Researcher: How can a nanobody grip a patch that mixes acidic and basic side chains with an exposed aromatic ring? That is the problem on this nuclear transport factor 2 family protein from an unclassified Rhodoblastus.

Target: MQSDDALHRLGAVDREMIEHRLRTIFERRAEGDIPGMLEYAAEDILYSTRGNWTLYPFVQTVRGKEAVRKILATVDVMYENFGSNIHELVIDGDRAALHRTSHLRNRGTGERIAIDVCDFARFRDGLIVEFAEYPDSAALMR

Starting nanobody: QVQLVESGGGLVQAEGSLRLSCLVSGDTSGVIVMGWYRQAPGKQREFVARIFEDGDTDYADSVRGRFTISKDNSKKTLYLQMGSLQPEDTAVYYCRLRGYGDYWGQGTQVTVSS

Predicted complex (target, then binder):
């Protein structure tokens, strides 16, 4: 009984922490605060962007905070990020899935872009160890 | 070229309500997002709410369900309806507009007494 109650309470706390950290990451993304986003990333984080690589040049998988920092900084050279609206967030244990609309501007063309993105994340000890995003690659060509 | 002027701040009792306004002047053709931020004494400025040109909204966890952001494009005004106010909501509230540029208002004080 006691151990089951403690495990249940820990699970509820973990869910709140996971949701808060994910929402905070996207808030910090909107502010251009890449160091702040990476505060919640494990040193050996596995990060991927999936989709049609012929449409979006950042489709790749990398490991480590520094590799993620470089990708995010390079994306920021091409696109200005204004934040995301999270429509749905599902948390099951140490895993999360979310659907969001990301609001961007192509710095080269000036075009405003709203793209749907689905993400999957896995946490360990409060840090993200895996993060995979699946953006609408065709929207990014605009 | 864009100016933002906040109004509607003041002293309010806990559990009370206030509506903040932000009047936008100048060329707004490049707007992508407008929002509210706040700064309590001794703390860093924090995000409160934002609204995108397509009407999508986003809120900080601390205000979700209590605050509502909206805009009236014909009046060039951004609003923040604040309900169920608590002393922790005491801060200077700033309007922000982002697009071709990044513009901030001067802020309006909100003080929530217990």
């Amino acid at each position: 009984m006691q151990s089951d109650d403690a495990l249940h309470r820990l699970g509820a706390v973990d869910r709140e922490m996971i949701e808060h950290r994910l929402r905070t990451i996207f808030e910090r993304r909107a502010e251009g605060d890449i160091p702040g986003m990476l505060e919640y990333a494990a040193e050996d984080i596995l990060y991927s962007t999936r989709g049609n690589w012929t449409l979006y040049p950042f489709v790749q998988t990398v490991r480590g905070k520094e590799a993620v920092r470089k990708i995010l900084a390079t994306v920021d050279v091409m696109y200005e990020n204004f934040g995301s609206n999270i429509h749905e967030l599902v948390i099951d244990g140490d895993r999360a899935a979310l659907h969001r609309t990301s609001h961007l501007r192509n710095r080269g063309t000036g075009e405003r872009i709203a793209i749907d993105v689905c993400d999957f994340a896995r946490f360990r000890d409060g840090l993200i160890v895996e993060f995979a995003e699946y953006p609408d690659s065709a929207a990014l060509m605009r | 070229q864009v100016q933002l002027v906040e109004s509607g701040g003041g002293l309010v009792q806990a559990e009370g309500s206030l509506r903040l306004s932000c009047l936008v002047s100048g060329d707004t053709s490049g707007v992508i997002v407008m929002g509210w931020y706040r700064q309590a004494p001794g703390k860093q400025r924090e995000f409160v709410a934002r609204i995108f040109e397509d009407g999508d909204t986003d809120y900080a966890d601390s205000v979700r369900g209590r605050f509502t952001i909206s805009k009236d494009n014909s009046k060039k005004t951004l609003y923040l309806q604040m309900g169920s106010l608590q002393p922790e909501d005491t801060a200077v509230y700033y309007c922000r507009l982002r697009g071709y540029g990044d513009y901030w208002g001067q802020g309006t004080q909100v003080t929530v007494s217990s």

Modeller: All structures and binding effects here are computed rather than measured, and may be mistaken. Numbering is sequential along each chain, not by an antibody scheme. Initially, the binder's Ile32, Val33, Phe52 and Arg98 surround target Phe82, while its Tyr37, Arg50 and Arg96 engage target Glu31 on a helix.

Researcher: What does D58S+G99H do?

Modeller: It ranks about level, so the baseline stands. In CDR2, Ser58 hydrogen-bonds to the backbone of target Ser84, which Asp58 only grazed. In CDR3, His99 keeps glycine's backbone hydrogen bond to target Arg105. The added bonding brings no net gain.

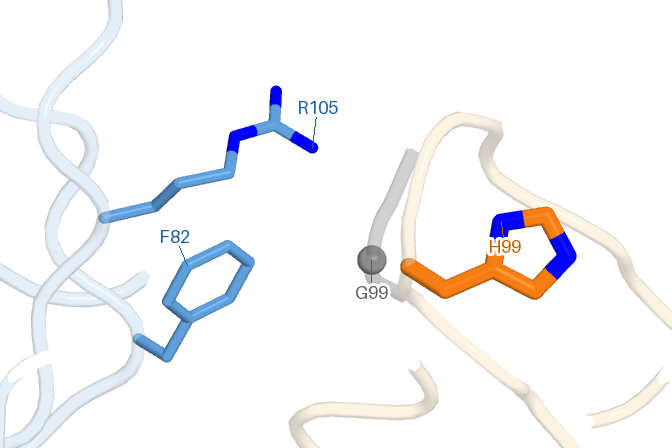
G99H beside target Phe82 and Arg105, with the old side chain gray, the new one orange and target residues blue. The close-ups each come from a single predicted structure, whose polar contacts are dashed; a bond that most other predictions lack is treated as absent in the text.

Researcher: And Y100G, in CDR3?

Modeller: It ranks higher and becomes the baseline. Tyr100 lay against target Arg105, whereas glycine makes no lasting contact. Binder Asp56 and Thr57 gain hydrogen bonds to target His103 and Asn85, though the Arg50 salt bridge to target Glu31 goes. Removing the ring may let the nanobody settle differently against the strands.

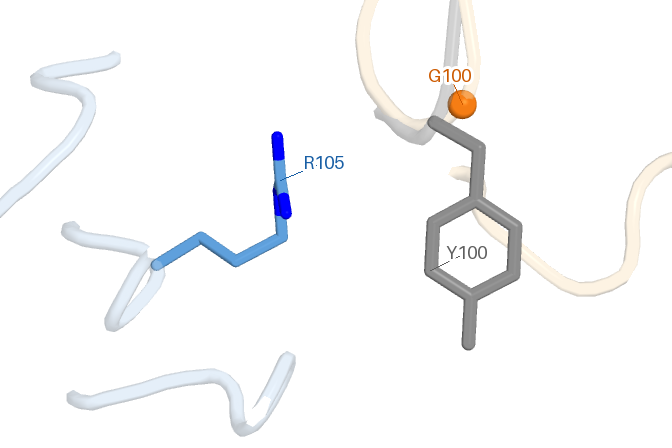
Y100G near target Arg105.

Researcher: What about F52L, in CDR2?

Modeller: That comes out behind in the prediction. Phe52 covers target Phe82, Gly83 and His103; leucine retains only His103. A broad, flat ring probably suits the shallow surface at a glycine better than a branched side chain does.

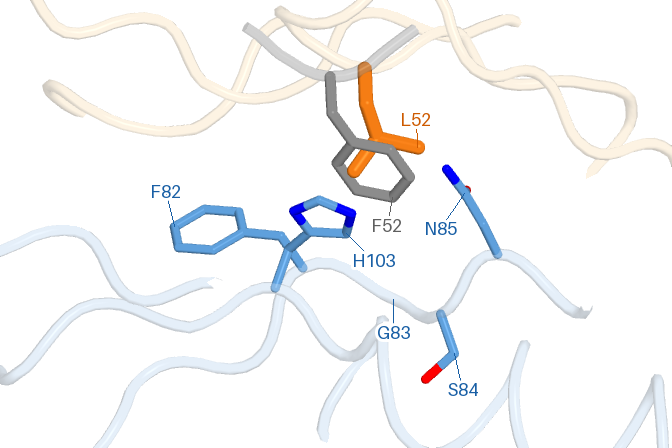
F52L with target Phe82, Gly83, Ser84, Asn85 and His103.

Researcher: How does G30D+D56N fare?

Modeller: The pair ranks higher, and both mutations join the baseline. In CDR1, Gly30 had no stable partner, but Asp30 forms salt bridges with target Arg105 and Arg112. Asn56 still rests on target Asn85, without aspartate's hydrogen bonds to it and His103. Binder Arg50 also regains its bridge. Charge pairing is a plausible cause, though neither mutation is isolated.

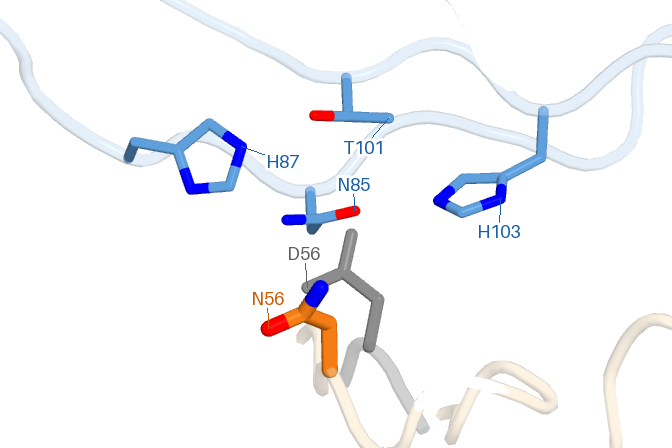
D56N with target Asn85, His87, Thr101 and His103.

Researcher: Would G99E suit that basic patch?

Modeller: This candidate ranks far lower. Like glycine here, glutamate only brushes target Phe82 and Arg105, and binder Asp30 loses its bridge to Arg105. The new acid may disturb an existing pair without forming its own.

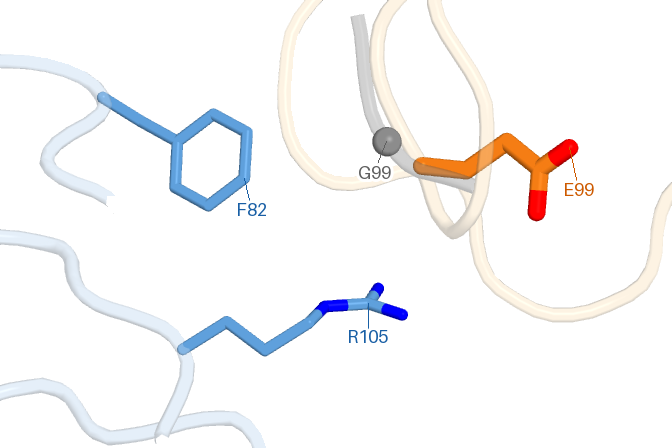
G99E near target Phe82 and Arg105.

Researcher: What happens with F52H+G99W?

Modeller: It falls far behind, with no reliable placement on the target. Phe52 had spanned target Gly83 through Asn85 and His103, while Gly99 made little contact. A more polar ring or tryptophan's bulk could be responsible, but there are no trustworthy new contacts to tell us.

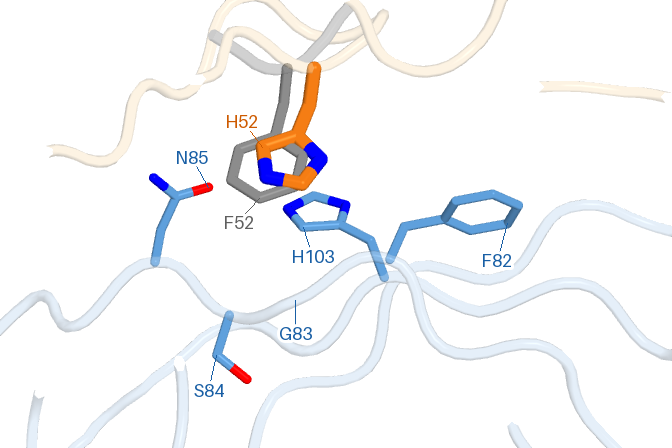
F52H with target Phe82, Gly83, Ser84, Asn85 and His103.

Researcher: And I32F+G99S?

Modeller: The prediction puts it behind. Ile32 in CDR1 fits against target Phe82, Arg105 and Arg112; phenylalanine loses Arg105, which Ser99 merely skims. Binder Asp30's bridge to that arginine disappears too. Either mutation might unsettle this corner.

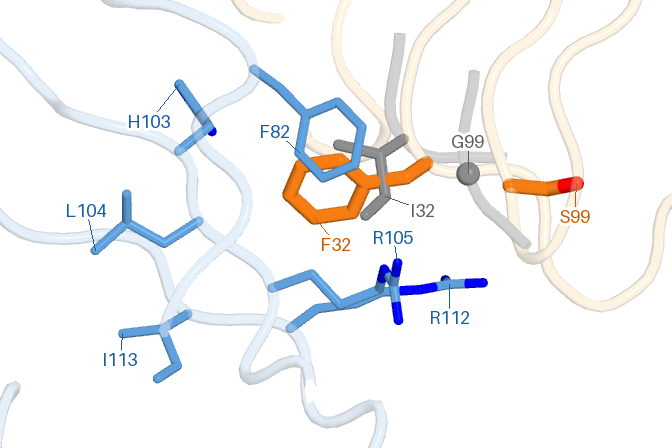
I32F+G99S near target Phe82, Arg105 and Arg112.

Researcher: Suppose the pair is I32F+R98G?

Modeller: That ranks much lower, and its position on the target is uncertain. Besides altering the Ile32 contact, it removes a CDR3 arginine that hydrogen-bonds to the backbone of target Ala30 and Asn81, pairs with Glu80 and lies against Phe82. Glycine cannot replace that reach, although Phe32 may share the blame.

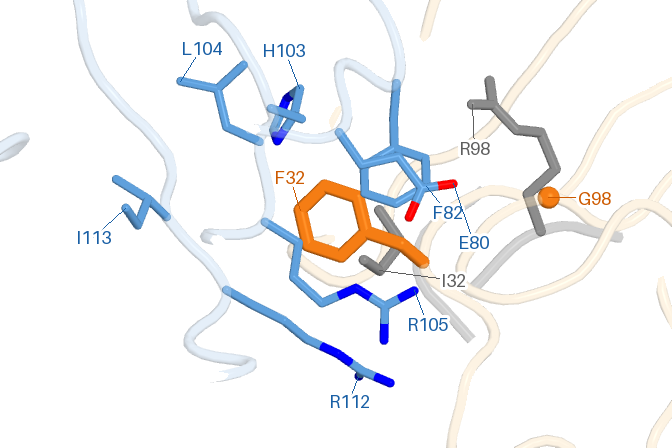
I32F+R98G near target Glu80, Phe82, Arg105 and Arg112.

Researcher: What does E53D do in CDR2?

Modeller: It comes out ahead and is carried forward. Both acids form a salt bridge with target Arg112, and binder Val31 loses its backbone hydrogen bond there, so the contacts don't explain the gain. Perhaps the shorter side chain gives up less freedom on pairing.

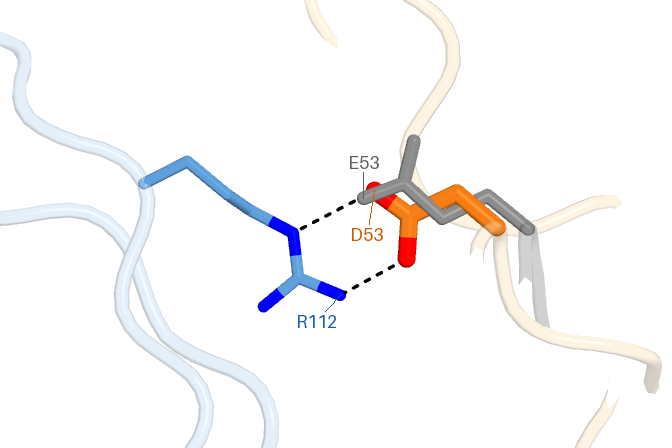
E53D beside target Arg112.

Researcher: How about F52E+D58E?

Modeller: Far lower in rank, and without a dependable binding arrangement. Asp58 had only fringe contact with target Ser84 and Asn85, whereas Phe52 covered target Phe82 through Asn85 and His103. Replacing that ring with a charge is the likelier problem, but the pair cannot establish it.

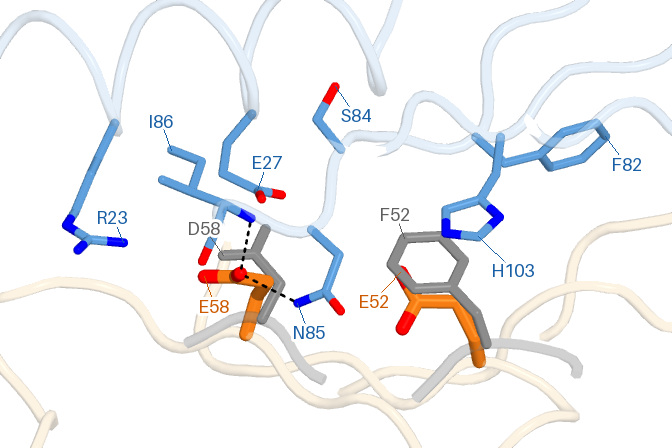
F52E+D58E with target Arg23, Glu27, Phe82, Ser84, Asn85 and His103.

Researcher: And N56Y?

Modeller: It lands well behind the baseline. Tyrosine leans on target Asn85 as asparagine did, but binder Phe52 loses contact with target Ser84, and Asp30 loses its salt bridge. The larger side chain may shift the whole nanobody.

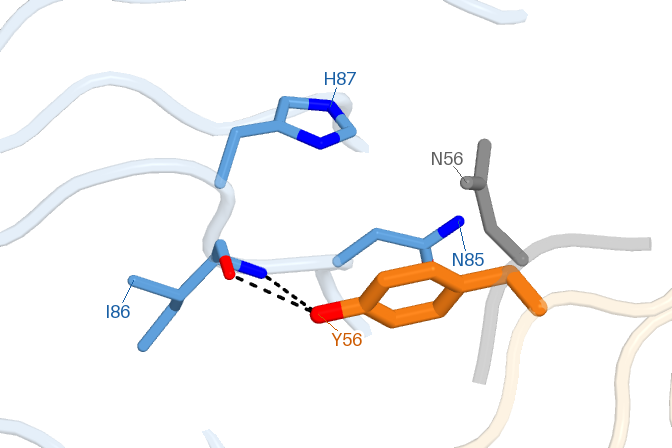
N56Y beside target Asn85, Ile86 and His87.

Researcher: What comes of D30N+V33L, both in CDR1?

Modeller: This candidate ranks lower. Neutral Asn30 gives up the salt bridge and hardly reaches target Arg105. Leu33 meets target Phe82 as valine did, but binder Phe52 slips off target Gly83 and Ser84. Lost charge and added bulk could each contribute.

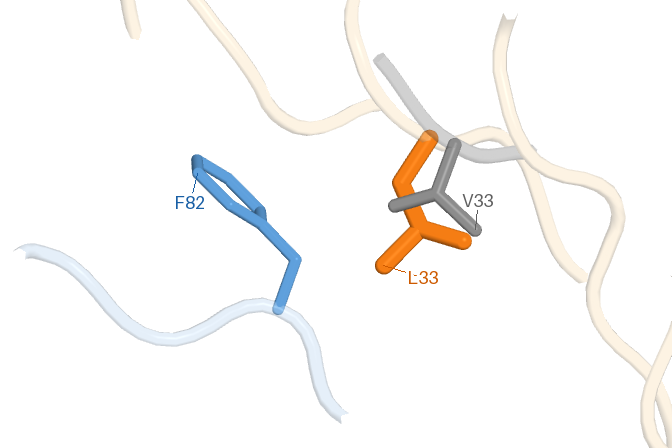
V33L against target Phe82.

Researcher: And V33D by itself?

Modeller: It comes out far behind. Aspartate keeps little of valine's contact with target Phe82, and binder Phe52 again leaves target Gly83 and Ser84. A carboxylate is costly to strip of water, and an aromatic neighbour probably offers little in return.

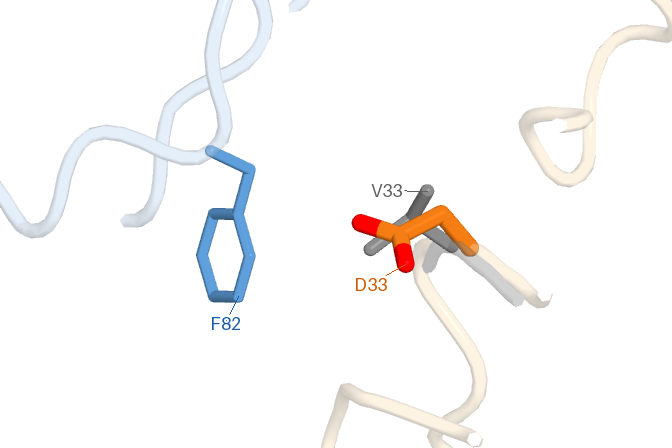
V33D beside target Phe82.

Researcher: What about D53Y+G99L?

Modeller: The ranking drops sharply. Tyr53 rests against target Arg112 in place of a salt bridge, while Leu99 keeps the backbone hydrogen bond to target Arg105. Hydrogen bonds appear elsewhere, but binder Asp30 and Arg50 lose their bridges. The lost charge pairs may be the cost, whichever mutation is responsible.

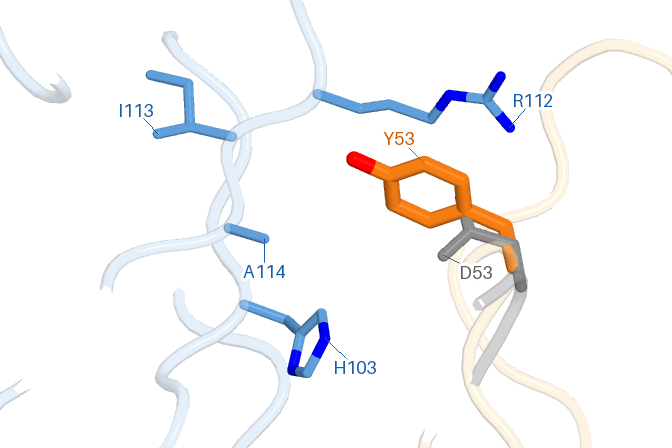
D53Y near target His103, Arg112, Ile113 and Ala114.

Researcher: And R50H, in CDR2?

Modeller: It ranks lower. Histidine trades arginine's salt bridge with target Glu31 for a hydrogen bond to the backbone of target Ser84, and binder Tyr37 stops packing against Glu31. Binder Asp58 gains a bridge to target Arg23, apparently too little compensation. Shorter and mostly neutral, histidine seems a poorer partner for Glu31.

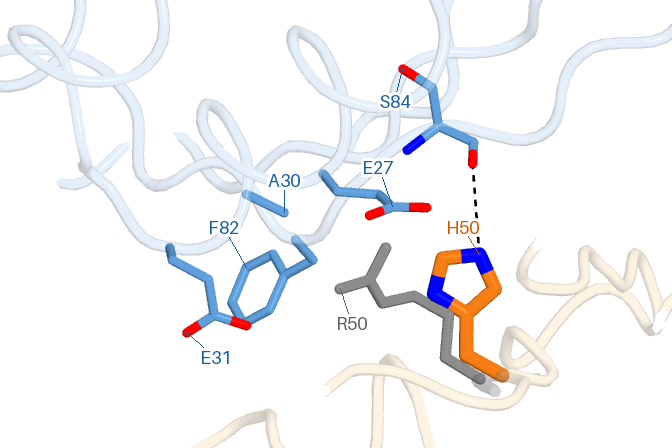
R50H with target Glu27, Ala30, Glu31, Phe82 and Ser84.

Researcher: Which design is best overall?

Modeller: The one carrying G30D+E53D+D56N+Y100G. It ranks far higher than the start, with a confidently predicted interface.

Final nanobody: QVQLVESGGGLVQAEGSLRLSCLVSGDTSDVIVMGWYRQAPGKQREFVARIFDDGNTDYADSVRGRFTISKDNSKKTLYLQMGSLQPEDTAVYYCRLRGGGDYWGQGTQVTVSS

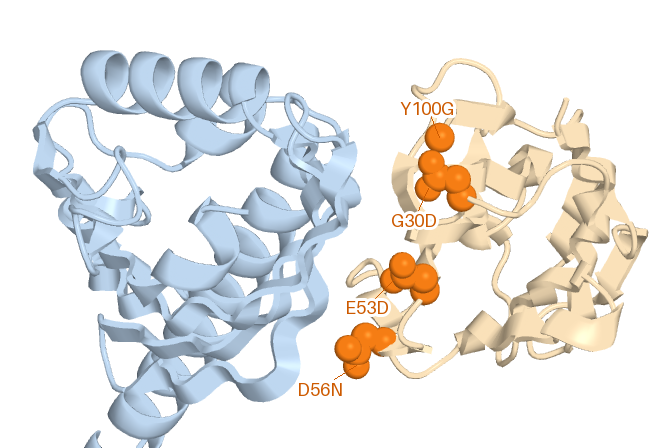
The final complex, with the target pale blue, the binder pale orange and side chains that differ from the start as orange spheres.

Researcher: So what does this target want from a binder?

Modeller: The predictions favor a nonpolar core around target Phe82, with binder Ile32, Val33 and the flat ring of Phe52. Around it they favor complementary charges: binder Asp30 and Asp53 for target Arg105 and Arg112, Arg50 and Arg96 for target Glu31, and Arg98 for target Glu80 and nearby backbone. Framework Tyr37 and Phe47 rest on the helix, though they and Arg96 are never varied, and the evidence for Asp30, Ile32 and Arg98 comes from paired mutations.

They also favor a compact polar residue at binder position 56 and glycine at 100. Glycine is the safest choice at 99, although histidine is tolerated in one early pair. Avoid acid at 33 or 99, a bulky ring at 56, and giving up the phenylalanine at 52 or the arginine at 50.